The starting design is a 91-residue minibinder that sits with its third helix against a mostly helical patch of a bacterial [ribosomal protein uS5]-alanine N-acetyltransferase.

Target sequence: MTFPTAGIRTARLLLLPAQPSHACALQAYLRENRDYLQAWEPSRDEAFFELDTITERLETMADKTASGEALHLLLFSQDKIVGACNFSNVVRGAFQACHLGYALAESAQGQGLMHEALKAAIAHVFDEMQLHRIMANYRPENERSARLLARLGFEREGEARAYLKINGVWADHVLTALINPKDS

Starting design: SEAERAAEEALAAFRRLDASVGDEEAYREARREFMRALRRLIELLAAEGKDTRALHRFRAKVSERGDDYKTPLSGEGSEENLRELIEEALR

Predicted structure:
């Protein structure tokens, strides 16, 4: 049930479980893409981008992946982080579900890289972690996420009003989910 | 055994962490020491093929507190729970 330590290789990417040793590469990614990602995510203070803070976050992410509470993946193109796929809030028992968040570098957009990464990661979540359901939420104006999730087979389930505070405004989100085809 | 000694060290480090609640600088130092000691125990247990998932979960809970030096360590983050998890993992 544990994600392979050597990661999963796709045609163009290596998906690695996030570890503290990735701190420098993650810092570079976060700083390079700060302005681009800020439009879609809650604002971050300057401490968020400091190496010590990033290292602590990576330690937590590594612990949660090791415990099975999450699957935190960094997307590498060669030695550079180009994005992340985060399956969080894994709940077992009768629920067997998690939430999916992802981000991709601005320069990596429009090349099918996130679809390639998520197809492999979702297969692991369903086949190896044996979860039943993955939930993903996105802002209505985020057309890239809408198309990506539809291509992956996610279906709309509703709207979450004032779901997250982004750039000073509580933003609505579209709610989607993907059901494990082996359970359908 | 080495895992048993590491367990004793992790519990001792946790007691120092618990005792430091209310003192910001002492808490930060004790937290780093505990996180390191628990990681060492986890590594030893993993090398023995033991299930370490619950200890990783405990470590993540302490990490998620950040620098919250004022709230007591209780419930699933308590010494009692840590001891139980360690005893189970050593078994």
């Amino acid at each position: 049930m544990t994600f392979p330590t050597a990661g999963i290789r796709t045609a163009r990417l290596l998906l690695l479980p996030a570890q503290p040793s990735h701190a420098c590469a993650l810092q570079a990614y976060l700083r390079e893409n700060r302005d681009y990602l800020q439009a879609w995510e809650p604002s971050r203070d300057e401490a968020f981008f400091e190496l010590d803070t990033i290292t602590e976050r990576l330690e937590t992410m590594a612990d949660k992946t090791a415990s099975g509470e999450a699957l935190h993946l960094l997307l590498f193109s060669q030695d550079k982080i180009v994005g992340a796929c985060n399956f969080s809030n894994v709940v077992r028992g009768a629920f067997q579900a998690c939430h999916l968040g992802y981000a991709l570098a601005e320069s990596a957009q429009g090349q099918g890289l996130m679809h390639e990464a998520l197809k492999a990661a979702i297969a692991h979540v369903f086949d190896e972690m044996q979860l039943h359901r993955i939930m993903a939420n996105y802002r209505p104006e985020n057309e890239r996420s809408a198309r990506l999730l539809a291509r992956l087979g996610f279906e709309r389930e509703g709207e979450a009003r004032a779901y997250l505070k982004i750039n000073g405004v509580w933003a609505d989100h579209v709610l989607t989910a993907l059901i494990n085809p082996k359970d359908s | 055994s080495e895992a048993e000694r590491a367990a004793e060290e992790a519990l001792a480090a946790f007691r120092r962490l618990d005792a430091s609640v209310g003192d910001e600088e002492a808490y930060r130092e004790a937290r780093r020491e505990f996180m390191r000691a628990l990681r060492r125990l986890i590594e030893l247990l993993a090398a023995e093929g033991k299930d370490t998932r619950a200890l990783h979960r405990f470590r993540a809970k302490v990490s998620e507190r950040g620098d919250d030096y004022k709230t007591p360590l209780s419930g699933e983050g308590s010494e009692e729970n840590l001891r139980e998890l360690i005893e189970e993992a050593l078994r």

The structures are models, and every effect on binding is a computed estimate that no experiment has checked.

Along the binder's helix 3, Arg53 rests on target Ser67, while His56 hydrogen-bonds to target Asp63 and lies against Asp63, Ala66 and Ser67. Binder Arg57 reaches target Ser67 and Glu69, and binder Arg59 forms salt bridges with target Glu59 and Asp63. Further along, binder Ser63 hydrogen-bonds to target Thr60, and binder Glu64 pairs with target Lys64. Helix 2 adds a salt bridge from Arg39 to target Glu59. Each mutant is made from, and compared with, the baseline, meaning the best design so far.

R57T leaves predicted affinity about the same. Arginine's hydrogen bond to the backbone of target Ser67 gives way to one from threonine to Glu69, a target loop residue that both side chains touch. One bond may compensate for the other, and the baseline keeps Arg57.

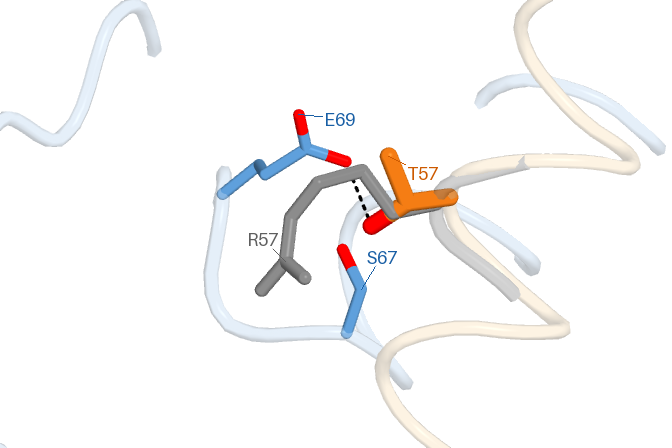
R57T near target Ser67 and Glu69, with the old side chain in gray, the new one in orange and target residues in blue. Throughout, dashed lines are the polar contacts of just the one model drawn; the text goes by what most predictions agree on, which may be fewer bonds.

R53Q gives a predicted loss. Glutamine still rests on target Ser67, but the salt bridge from binder Arg59 to target Glu59 disappears. Removing a positive charge may weaken the attraction to this acidic patch.

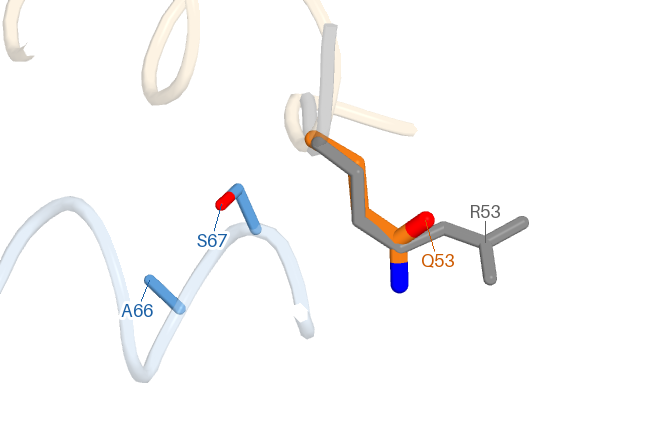
R53Q beside target Ala66 and Ser67.

R59F is predicted to impair binding severely. Arginine bridges target Glu59 and Asp63, whereas the phenylalanine mutant cannot be placed reliably on the target. A neutral aromatic ring is probably a poor partner for two carboxylates.

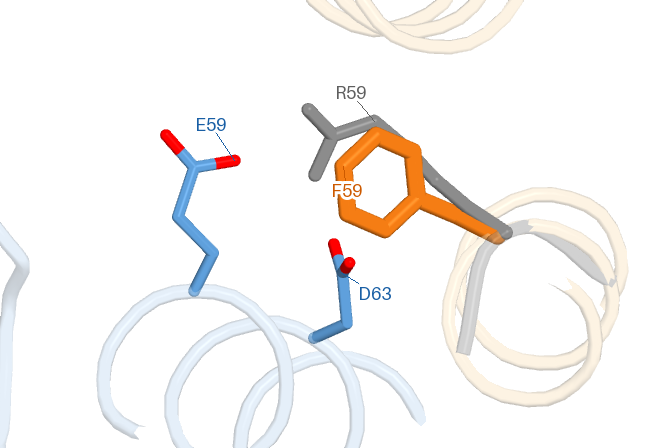
R59F laid onto the baseline's pose, with target Glu59 and Asp63.

With R53L, predicted affinity decreases sharply. Arginine lies against target Ser67, but leucine leaves the binder's position uncertain. Since glutamine also falls short, this position seems to favor arginine's charge or reach.

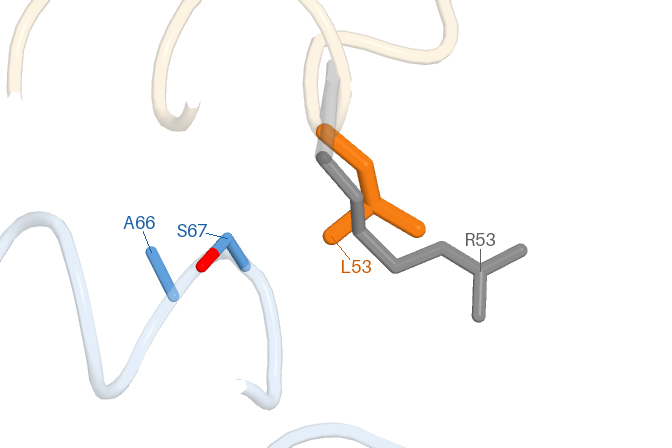
R53L beside target Ala66 and Ser67.

The A60R mutant is far less likely to bind, by the model. Binder Ala60, in helix 3, only grazes target Asp63, Lys64 and Glu69, and with arginine no dependable complex emerges. Despite the nearby acids, there may be too little room for a long side chain.

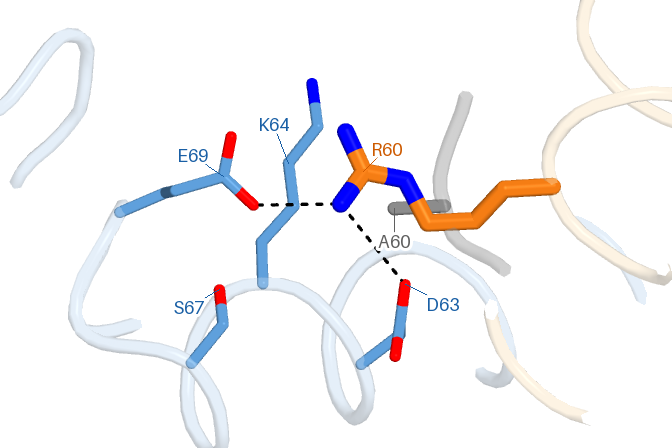
A60R among target Asp63, Lys64, Ser67 and Glu69.

R57K has an essentially neutral predicted effect and is not kept. Lysine still leans on target Glu69 but drops the hydrogen bond to the Ser67 backbone, which suggests that this bond contributes little.

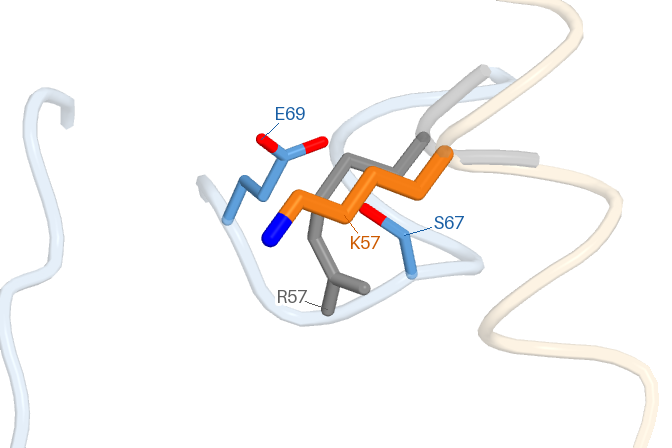
R57K near target Ser67 and Glu69.

R39H brings a large predicted loss. The mutation removes the helix 2 arginine that pairs with target Glu59, and the model no longer settles on a placement. Histidine, shorter and mostly uncharged at neutral pH, probably cannot sustain that salt bridge.

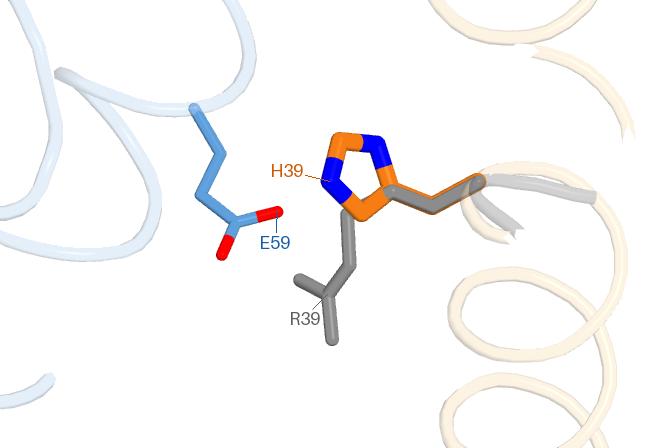
R39H laid onto the baseline's pose, with target Glu59.

For A60D, the predicted effect is strongly negative. Alanine's light contacts give way to an uncertain binding arrangement. Aspartate could be repelled by target Asp63 and Glu69, but with both charges now faring badly, size is the simpler explanation.

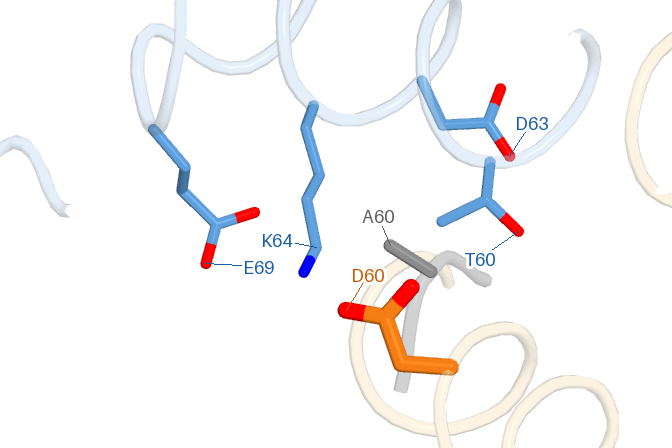
A60D among target Thr60, Asp63, Lys64 and Glu69.

R57S is predicted to improve binding, and this mutant becomes the baseline. Serine gives up arginine's bond to the target Ser67 backbone and hydrogen-bonds to Glu69 without pressing against it. Threonine also bonds to Glu69 yet brings no gain, so the advantage may lie in making the bond with less bulk.

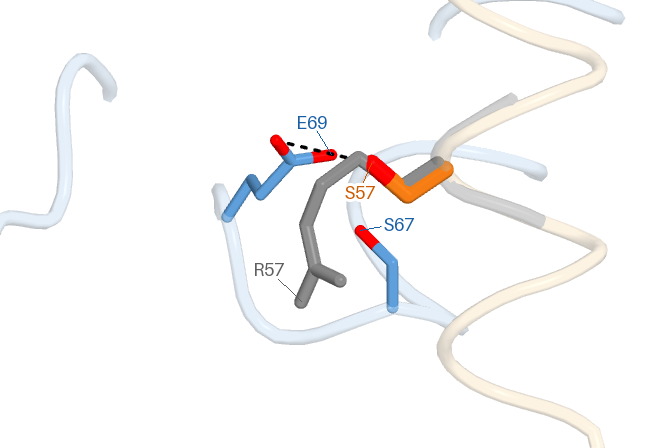
R57S near target Ser67 and Glu69.

Predicted affinity decreases steeply with H56L. Histidine both hydrogen-bonds to target Asp63 and fits against Asp63, Ala66 and Ser67, while the leucine mutant has no trustworthy placement. Leucine offers neither a flat ring nor a side-chain hydrogen bond, and either lack could matter.

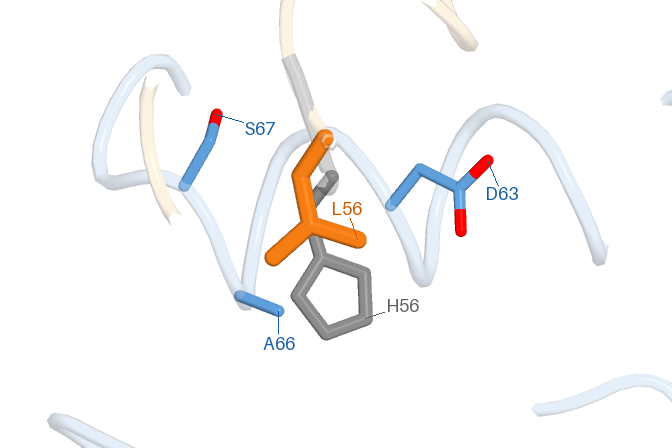
H56L with target Asp63, Ala66 and Ser67.

G77I yields a predicted gain and joins R57S in the baseline. This position lies in a binder loop, where neither glycine nor isoleucine keeps a consistent contact with the target, so the contacts do not explain the result. One possibility is that isoleucine restricts the loop's flexibility.

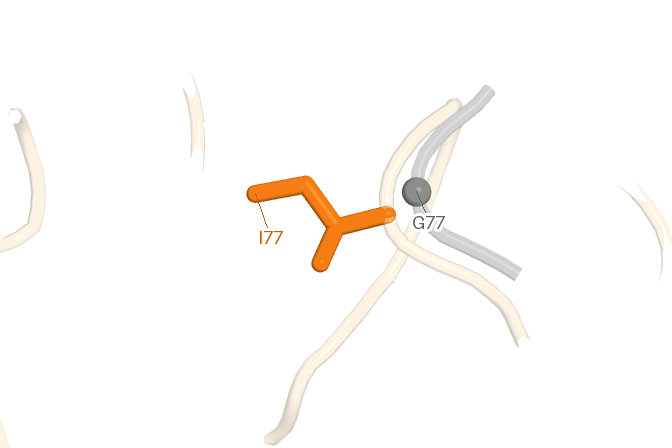
G77I, with no target residue close enough to be drawn.

A60M is predicted to impair binding greatly. In the current baseline, binder Ala60 nestles against target Lys64, whereas methionine leaves the complex poorly defined. Methionine is uncharged, which strengthens the inference that bulk is the problem.

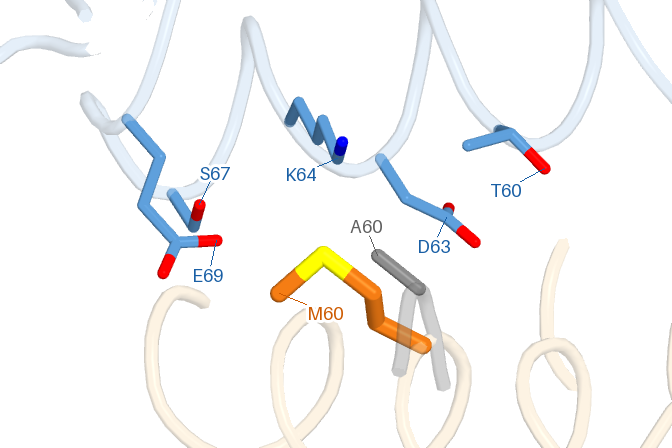
A60M among target Thr60, Asp63, Lys64, Ser67 and Glu69.

A60K makes the design much less likely to bind, by the model. A long, positive side chain replaces the methyl group next to target Lys64, and no reliable arrangement results. Charge repulsion may add to the crowding suspected for every replacement here.

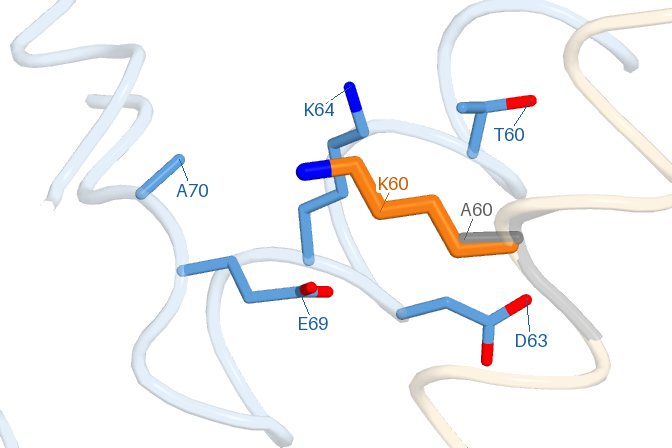
A60K laid onto the baseline's pose, with target Thr60, Asp63, Lys64, Glu69 and Ala70.

The predicted effect of E64R is strongly negative. Binder Glu64 lies against target Thr60 and Lys64 and forms a salt bridge with the lysine. Arginine instead brings a positive charge close to that lysine, probably turning attraction into repulsion. Binder Ala60 also loses its contact with target Lys64.

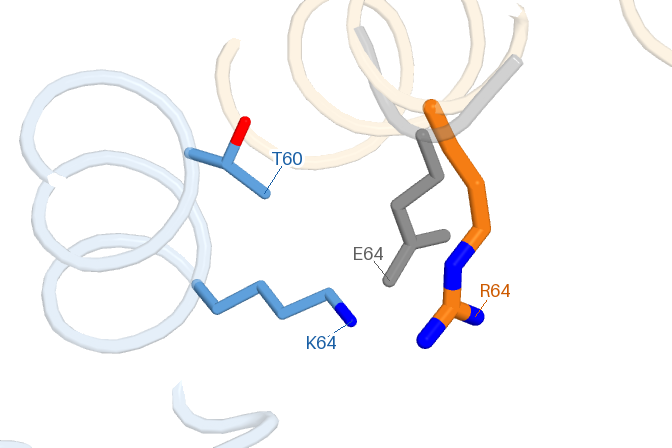
E64R beside target Thr60 and Lys64.

E64H produces a large predicted loss. Where glutamate engages target Thr60 and Lys64, histidine holds no lasting contact. Avoiding a full positive charge is apparently not enough, and the salt bridge itself seems important.

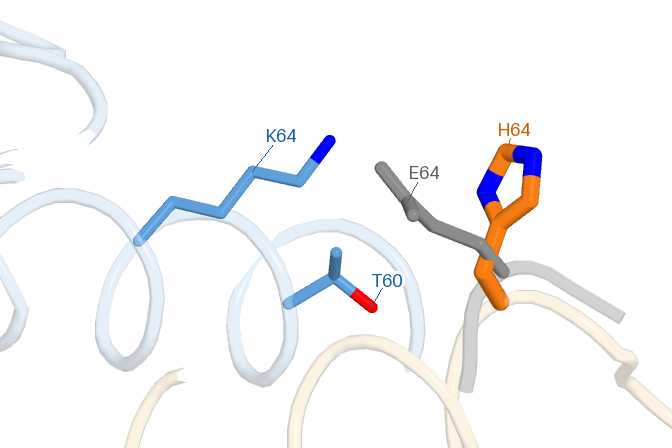
E64H beside target Thr60 and Lys64.

With S57N, predicted affinity decreases greatly. Asparagine keeps a hydrogen bond to target Glu69 and also presses against it, while binder Ala60 loses touch with target Lys64. The amide may shift the helix. Size alone is an incomplete explanation, because long arginine and lysine fare about as well as short threonine.

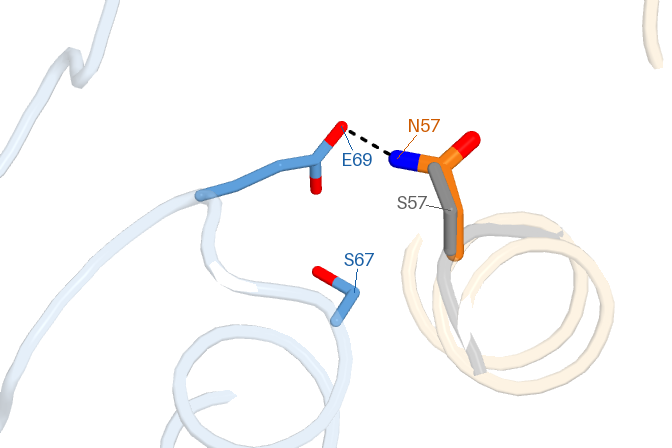
S57N near target Ser67 and Glu69.

S63G increases predicted affinity and is carried forward. Serine in helix 3 hydrogen-bonds to target Thr60, whereas glycine only brushes it. Losing a bond does not explain a gain, and glycine usually destabilizes helices, but removing the side chain may let the two surfaces fit together more comfortably.

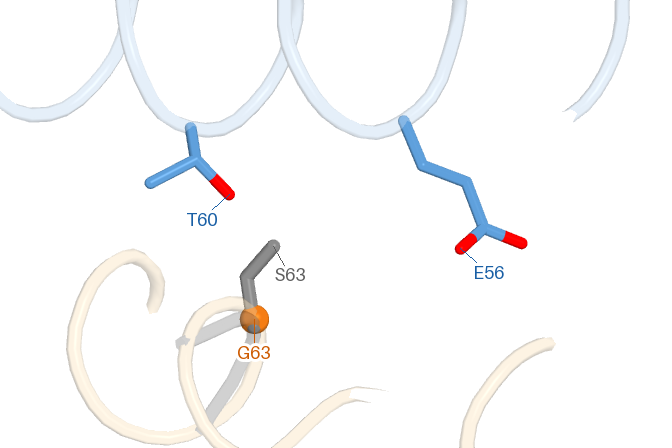
S63G near target Glu56 and Thr60.

The best design overall combines R57S, G77I and S63G, with a large predicted gain over the start. Its interface is modeled with confidence and includes a salt bridge from binder Arg31, in helix 2, to target Glu56, which cannot be assigned to any one mutation.

Final design: SEAERAAEEALAAFRRLDASVGDEEAYREARREFMRALRRLIELLAAEGKDTRALHSFRAKVGERGDDYKTPLSGEISEENLRELIEEALR

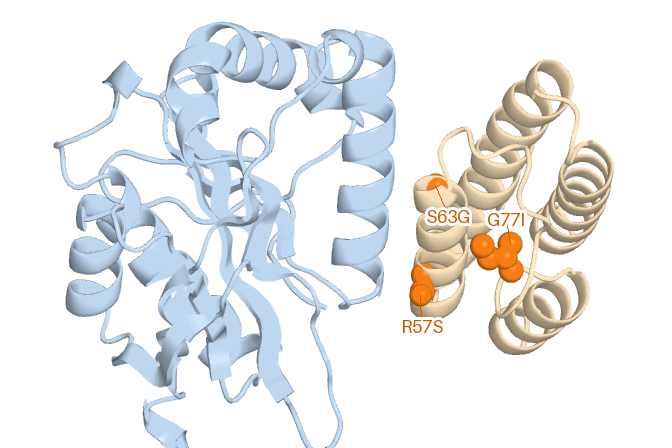
The whole final complex, with the target in pale blue, the binder in pale orange and the changes R57S, G77I and S63G as orange spheres.

Against this target, the predictions favor a binder that matches the charges along the helical patch. Binder Arg39 and Arg59 meet target Glu59, with Arg59 also reaching Asp63, and binder Glu64 answers target Lys64. Binder Arg31 fits the same pattern, although no mutant tests it. The models also favor histidine at binder position 56, for its combined hydrogen bond and packing, and arginine at position 53, against target Ser67.

Between these residues, the predictions favor small ones on the binder: serine at 57 to bond with target Glu69, alanine at 60 and glycine at 63. Isoleucine is preferred to glycine at loop position 77, for reasons that remain unclear. The changes to avoid, by the model, are removing or reversing the paired charges, putting hydrophobic side chains at 53, 56 or 59, using asparagine at 57, and adding bulk at 60.